Side-chain chemistry of a minibinder for a YfbM family protein

A surface that mixes greasy side chains, charged groups and exposed backbone poses a chemical problem: a binder must cover the nonpolar parts while replacing the water it strips from the polar ones. Here that surface belongs to a YfbM family protein from Sphingomonadales, and its partner is a helical minibinder of 63 residues. All structures and binding effects below are computed, not measured.

Target sequence: MGIAYCLIRTSPENVEVLRNRPKALAEFIFQEDGVYEEPAQGFLSRLFGRAPKVDTGPVPDRSDNDETDLDKAWHVIHYLLCGDTGRGEGPLALIGDDLHPIADLDLGLGKPNLISPDSVRAFAAAVSAMTIEQFLNRYVPDEMPLSEIYMGNVIERGDVDDIREYAVENFENLRQFAQEAASRGEAIITYYT

Starting binder: MEKEYTPIELVMKMDDFEDKYKLKSIVDTKKEQRRFKLSLADPKKFKYAQNIFLKLEKEYEKR

Predicted starting complex, target first:
Amino acid sequence: MGIAYCLIRTSPENVEVLRNRPKALAEFIFQEDGVYEEPAQGFLSRLFGRAPKVDTGPVPDRSDNDETDLDKAWHVIHYLLCGDTGRGEGPLALIGDDLHPIADLDLGLGKPNLISPDSVRAFAAAVSAMTIEQFLNRYVPDEMPLSEIYMGNVIERGDVDDIREYAVENFENLRQFAQEAASRGEAIITYYT
Amino acid sequence: MEKEYTPIELVMKMDDFEDKYKLKSIVDTKKEQRRFKLSLADPKKFKYAQNIFLKLEKEYEKR
Repeated sequence: MGIAYCLIRTSPENVEVLRNRPKALAEFIFQEDGVYEEPAQGFLSRLFGRAPKVDTGPVPDRSDNDETDLDKAWHVIHYLLCGDTGRGEGPLALIGDDLHPIADLDLGLGKPNLISPDSVRAFAAAVSAMTIEQFLNRYVPDEMPLSEIYMGNVIERGDVDDIREYAVENFENLRQFAQEAASRGEAIITYYT
Repeated sequence: MEKEYTPIELVMKMDDFEDKYKLKSIVDTKKEQRRFKLSLADPKKFKYAQNIFLKLEKEYEKR
């Protein structure tokens, strides 16, 4: 059972429709109803006549093409881009940011996070200027903090070439996705699954 | 005082454990895996899942 990092590009207008609406955000992310359960109304609330609040407002539509994921490569990519296993700094620190939740929705592995259109543009510009050789500059297993990196155990046991190619393929996907979002002035909603 | 994992750390440990002992995923389908991960938002369900995993991990260490 692995952890994938998922990205959904969407308009800033859609983000504002979803803001502070955990049920709508869950429906937008999973493209289905029933994933989010409203808090149960307590006995005393029912006794004093307080009606439950159920969010029935509109949920923006989206295409499957508006979403991608980095599979399990997300933490290796983050380390290669930022040189840090924790929160990075600067325009390359897109992955792992958890400072901008959209609604009070915990998907079990954390709350979905918002990457602003400006941050998307800055990331896209930075990675567009990067060659694959530059991306791989930190891929040096003997120097990497493998015990702190997700999938570091796989690299450590000798799958060095396989994980290198895996990281490159997912980075190329991320770069193309970010470039597309930036060209459209879009934000990105991220979540783990 | 025992170390408390975060939900992400727990699932990473489960993934590493499955890889180390060459096990099929404890949770069989992608839909069941999604439901399991969503359930970790509930602190009681998270603590229960963590305790079961740690017990299972200790059993495999004895082999």

The binder's first two helices meet the target around its N-terminal Met1, Gly2 and Ile3 and its loop from Asp106 to Leu109. Every substitution is in the binder, and each variant is compared with the parent sequence, meaning the best design so far.

What does S25Y do to the binder's predicted affinity?

Prediction: It lowers it, and the substitution is dropped. The binder's Ser25, in a loop, only grazes target Met1, and the much larger tyrosine does no more. The contacts do not explain the loss.

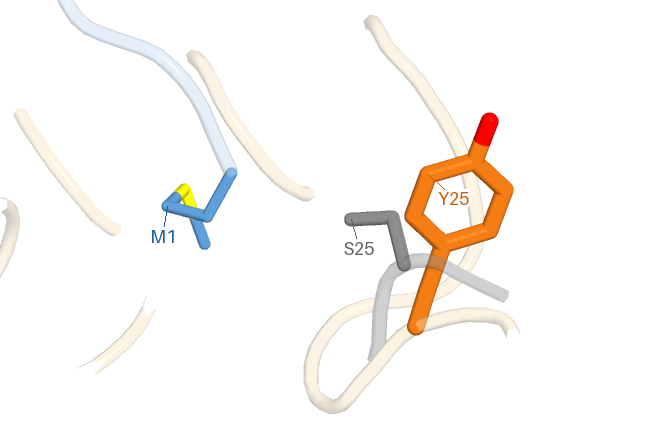
S25Y beside target Met1, with the old side chain gray, the new one orange and the target blue. Dashes in these pictures mark polar contacts in a single prediction; a bond that most other predictions lack is treated as absent in the text.

Briefly, how do F36Y, K37M, L38S and A41L together affect modelled binding?

Prediction: They impair it severely, and none is kept. In the parent's second helix, Phe36 rests on target Met1, Leu38 on target Leu107 and Ala41 on target Asp106. Binder Lys37 hydrogen-bonds to the backbone of target Gly2 and Thr193, which a methionine side chain cannot do. That may contribute, but the variant has no reliable modelled placement, and no single substitution can be blamed.

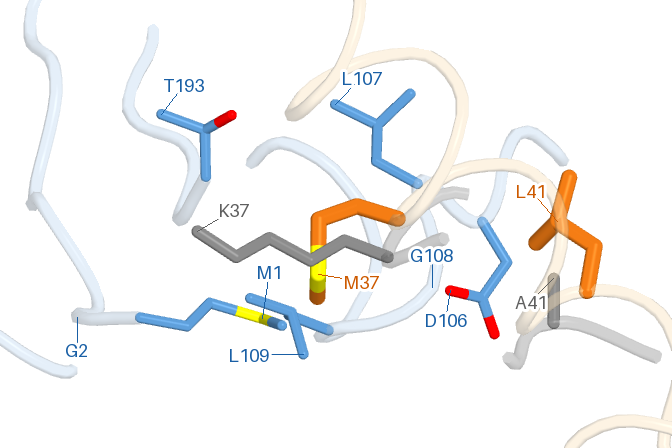
K37M and A41L laid onto the parent's pose, near target Met1, Gly2, Asp106 and Thr193.

Is binding expected to be weaker or stronger with I8V, D15Q, R34V and A41E?

Prediction: Much weaker, so the parent sequence stays. Binder Asp15 and Arg34 lose the charges that pair with target Lys72 and Glu32. Valine shortens the side chain facing target Leu109 and Tyr192, and Glu41 would set an acid beside target Asp106. Any of these could matter, but the new contacts are too uncertain to read.

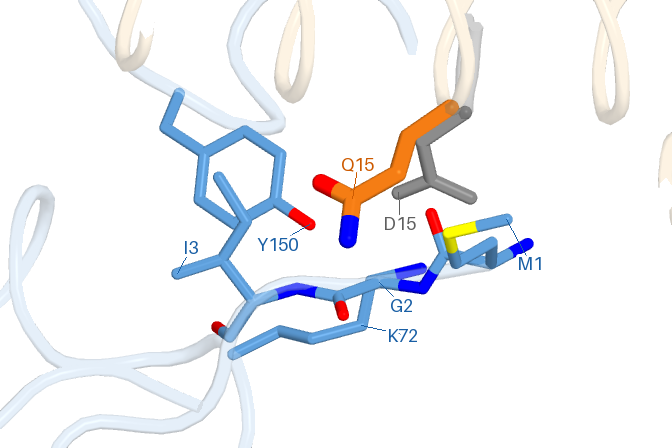
D15Q laid onto the parent's pose, near target Met1, Gly2, Lys72 and Tyr150.

What is the expected outcome of Q33I relative to the parent sequence?

Prediction: Likely comparable, and it is not adopted. Gln33, in the binder's second helix, lies against target Met1, whereas isoleucine just brushes it. This contact seems to contribute little.

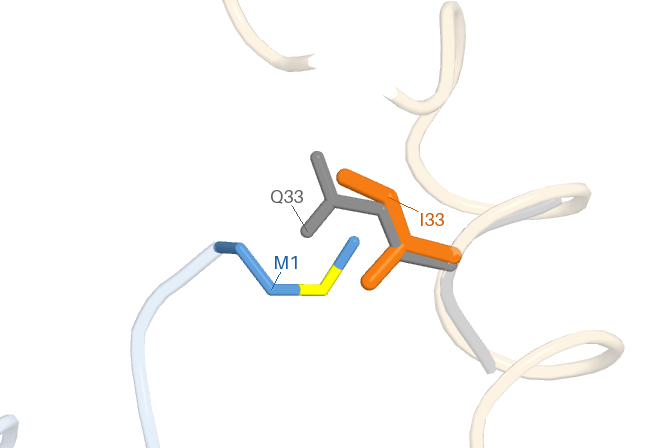
Q33I beside target Met1.

How does the P7L variant compare with the parent sequence in computed affinity?

Prediction: It falls far short, so proline stays. Pro7, in the binder's first helix, only skims target Gly108 and Leu109, and the leucine variant cannot be placed with confidence. So light a contact hardly explains the loss; perhaps leucine crowds the target loop, or proline's rigid ring shapes the start of the helix.

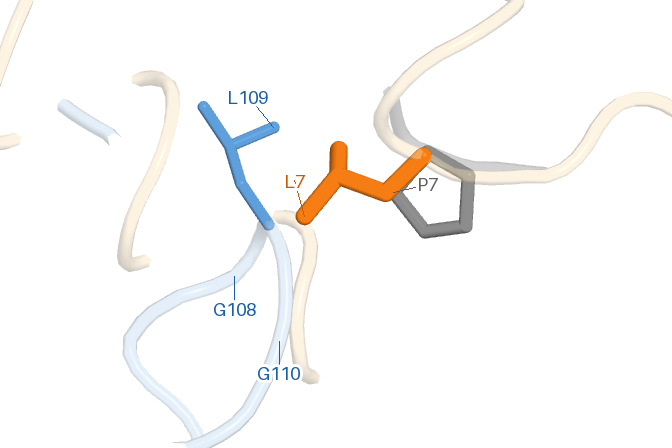
P7L laid onto the parent's pose, near target Gly108, Leu109 and Gly110.

What do I8F, E18Y, V27W and L40R do to predicted affinity?

Prediction: They lower it sharply, and all are discarded. In the parent, Ile8 meets target Leu109 and Tyr192, Glu18 and Val27 engage target Met1, and Leu40 covers target Gly108. Every replacement is bulkier, so crowding is plausible, but no dependable bound arrangement emerges and the effects cannot be separated.

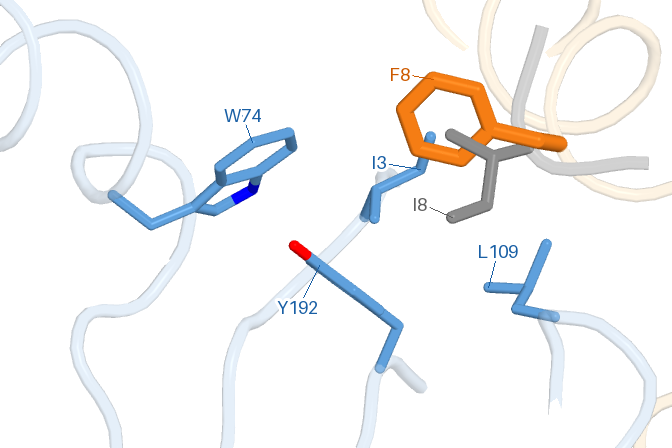
I8F among target Ile3, Trp74, Leu109 and Tyr192.

In short, what does I8M mean for modelled binding?

Prediction: It improves it, and I8M enters the parent sequence. In the binder's first helix, Met8 keeps isoleucine's contacts with target Leu109 and Tyr192 and also reaches target Ile3 and Trp74. A longer, flexible, unbranched chain probably fits this hydrophobic patch more fully. Binder Asp16 also gains a salt bridge to target Arg157.

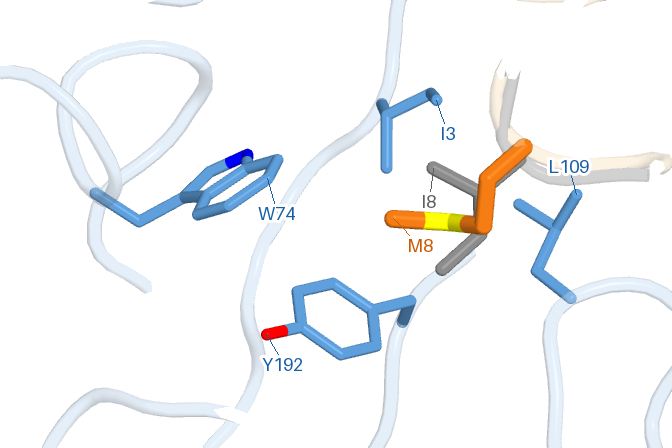
I8M among target Ile3, Trp74, Leu109 and Tyr192.

Is predicted binding weaker or stronger with F46L?

Prediction: Stronger, and F46L is carried forward. Neither residue at this position in the binder's third helix touches the target steadily, and binder Leu40 loses its contact with target Gly108. The contacts leave the gain unexplained, though the binder's own packing may change.

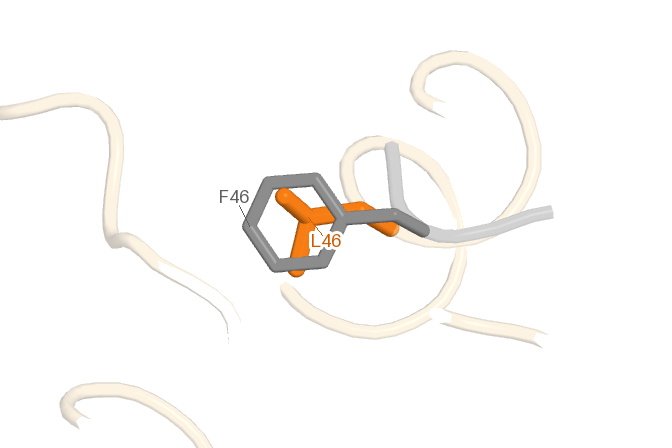
F46L, with no target residue near enough to draw.

What binding outcome is expected from R35Q?

Prediction: Likely similar to the parent sequence, which is retained. Neither arginine nor glutamine at this second-helix position makes lasting contact with the target. Binder Lys20 comes to rest against target Arg157, without evident benefit.

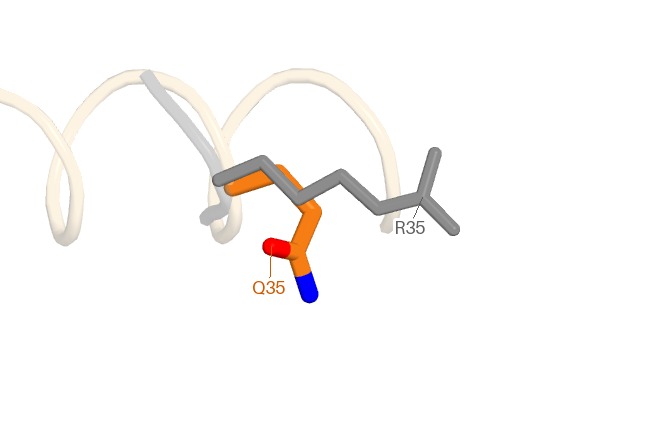
R35Q, with no target residue close enough to show.

Where does the L23V variant stand against the parent sequence in computed affinity?

Prediction: It matches it closely, and the parent is unchanged. This binder loop position has no steady target contact before or after, so the shorter side chain presumably gives up nothing at the interface.

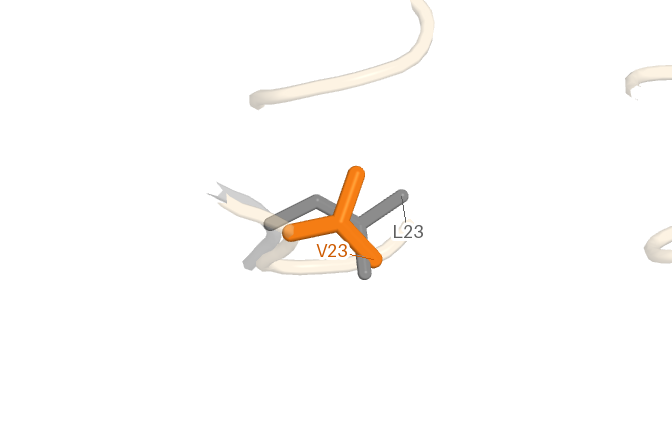
L23V, with no target residue within drawing range.

What does Q33R do to predicted affinity?

Prediction: Nothing meaningful, and it is set aside. Arginine lies against target Met1 as glutamine does, while binder Lys37 loses its own contact there. Together with Q33I, this suggests that position 33 accepts quite different chemistries.

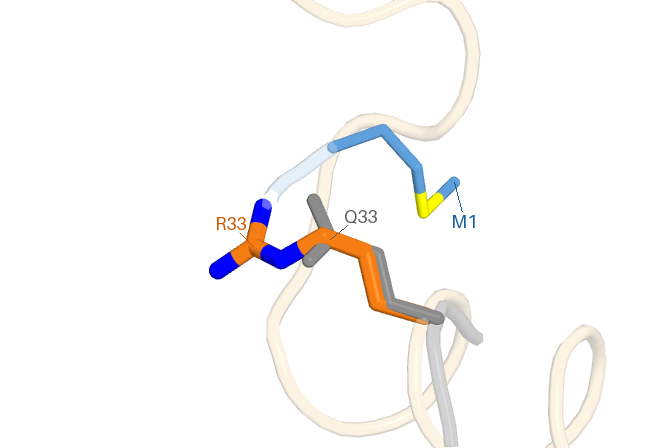
Q33R beside target Met1.

Briefly, how do L23V, Q33S, R35Q and L56K together affect modelled binding?

Prediction: They improve it, and all join the parent sequence. Binder Ser33 only grazes target Met1, while binder Ile26 gains contact with that residue and binder Met14 loses it. Positions 23, 35 and 56, the last in the third helix, still make no steady target contact. L23V and R35Q are each neutral alone, so the gain may come from Q33S, L56K or the combination.

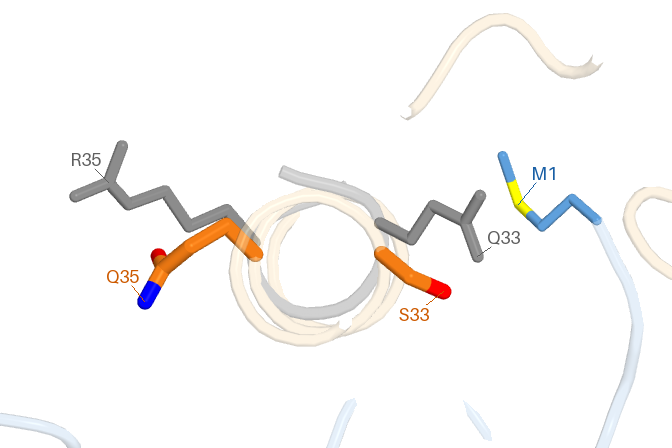
Q33S and R35Q, shown with target Met1.

Does E18L make predicted binding weaker or stronger?

Prediction: Weaker, so glutamate stays. Glu18, in the binder's first helix, both touches target Met1 and hydrogen-bonds to its backbone. Leucine keeps the touch but cannot make the bond, and binder Ile26 and Lys37 also lose their packing against Met1. The polar link probably helps hold the target's N-terminus in place.

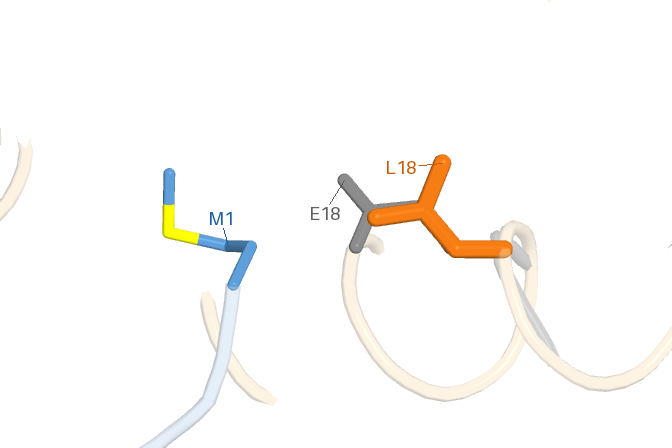
E18L beside target Met1.

What is the expected outcome of R34H relative to the parent sequence?

Prediction: Likely impaired, and arginine is retained. Arg34, in the binder's second helix, leans on target Phe30 and forms a salt bridge with target Glu32. Histidine, shorter and mostly uncharged, keeps only the Phe30 contact. Binder Lys37 also loses its hydrogen bond to target Thr193, and packing around target Met1 shifts from binder Ile26 and Val27 to Met14 and Ser33. The lost polar links are a plausible cause.

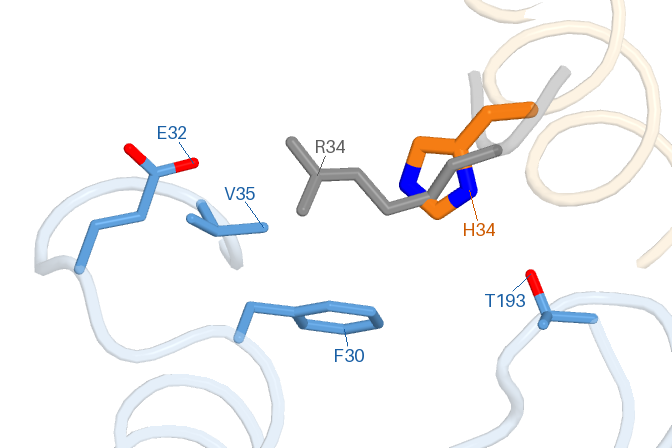
R34H near target Phe30, Glu32, Val35 and Thr193.

How does the A41Y variant compare with the parent sequence in computed affinity?

Prediction: It falls short and is not kept. Both alanine and tyrosine at this second-helix position sit against target Asp106, and binder Met14 regains contact with target Met1. The contacts show no clear cause, though a large ring may fit poorly so near the target loop.

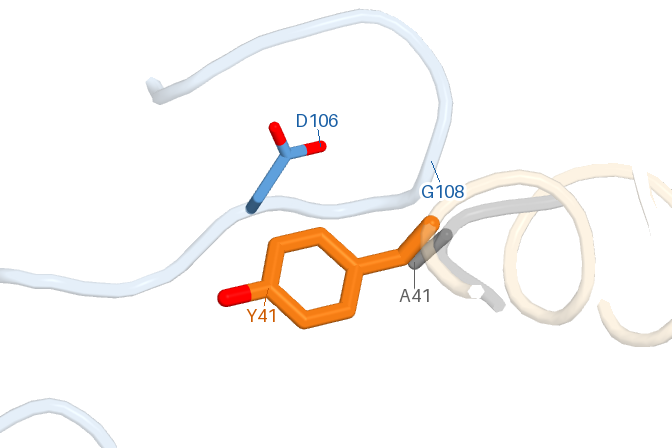
A41Y beside target Asp106 and Gly108.

What does M12L do to predicted affinity?

Prediction: It lowers it greatly, so methionine stays. Met12, in the binder's first helix, contacts target Ile3, Trp74 and Tyr150, but leucine misses Trp74. Binder Met8 also loses target Trp74 and Leu109, binder Asp16 no longer rests against target Asn153, and binder Lys22 comes near the like-charged target Arg157. Binder Met14 does gain target Met1. Leucine is also hydrophobic, so its shorter, branched shape is the likely problem.

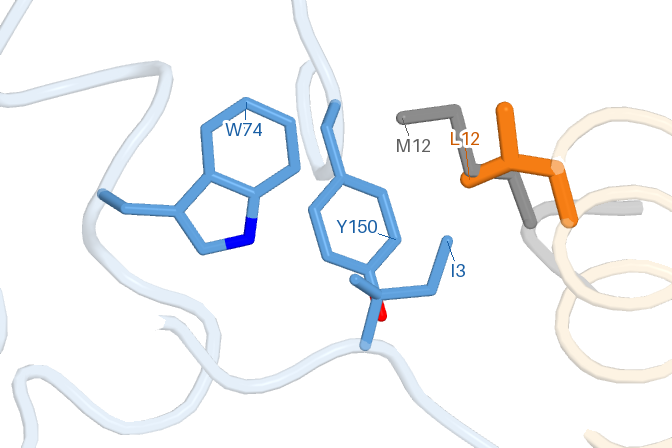
M12L among target Ile3, Trp74 and Tyr150.

In short, what does L38E mean for modelled binding?

Prediction: No appreciable effect, and the parent sequence stands. Like leucine, glutamate at this second-helix position lies against target Leu107. Its methylene groups may supply the contact while its charge stays in water.

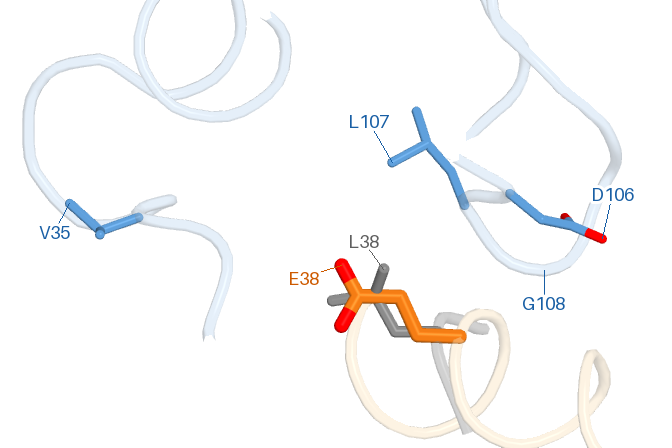
L38E near target Val35, Asp106, Leu107 and Gly108.

The best design overall carries I8M, L23V, Q33S, R35Q, F46L and L56K. It is predicted to bind far better than the start, and its interface is modelled with confidence.

Final binder: MEKEYTPMELVMKMDDFEDKYKVKSIVDTKKESRQFKLSLADPKKLKYAQNIFLKKEKEYEKR

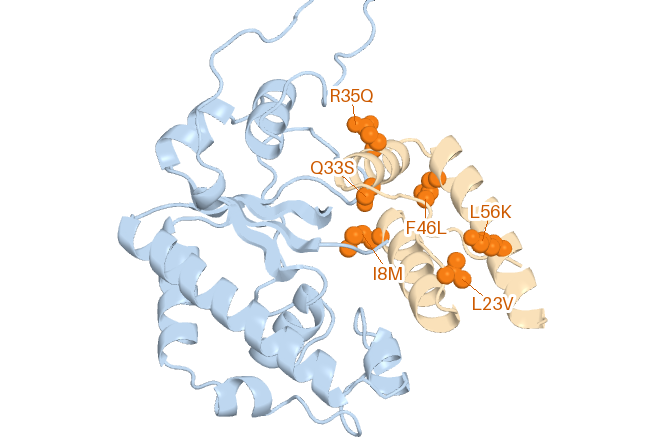
The final complex, with the target pale blue, the binder pale orange and side chains that differ from the start as orange spheres.

What does this target want from a binder?

The predictions favor long, flexible, nonpolar side chains at binder positions 8 and 12, where methionines reach target Ile3 and Trp74. Around them they favor keeping the polar partners: binder Glu18 for the backbone of target Met1, and binder Arg34 for target Glu32. The model also pairs binder Asp15 with target Lys72 and Tyr150, binder Asp16 and Asp19 with target Arg157, and binder Lys37 with the backbone of target Gly2 and Thr193, although no variant tests these alone. Binder Val11, Ile26, Val27 and Phe36 give target Met1 a nonpolar cover.

Binder positions 23, 33, 35 and 38 tolerate the single substitutions tried, and leucine is preferred to phenylalanine at 46, away from the interface. The predictions argue against branched replacements for Met8 or Met12, giving up the polar links at 18 or 34, and placing leucine at 7 or tyrosine at 25 or 41.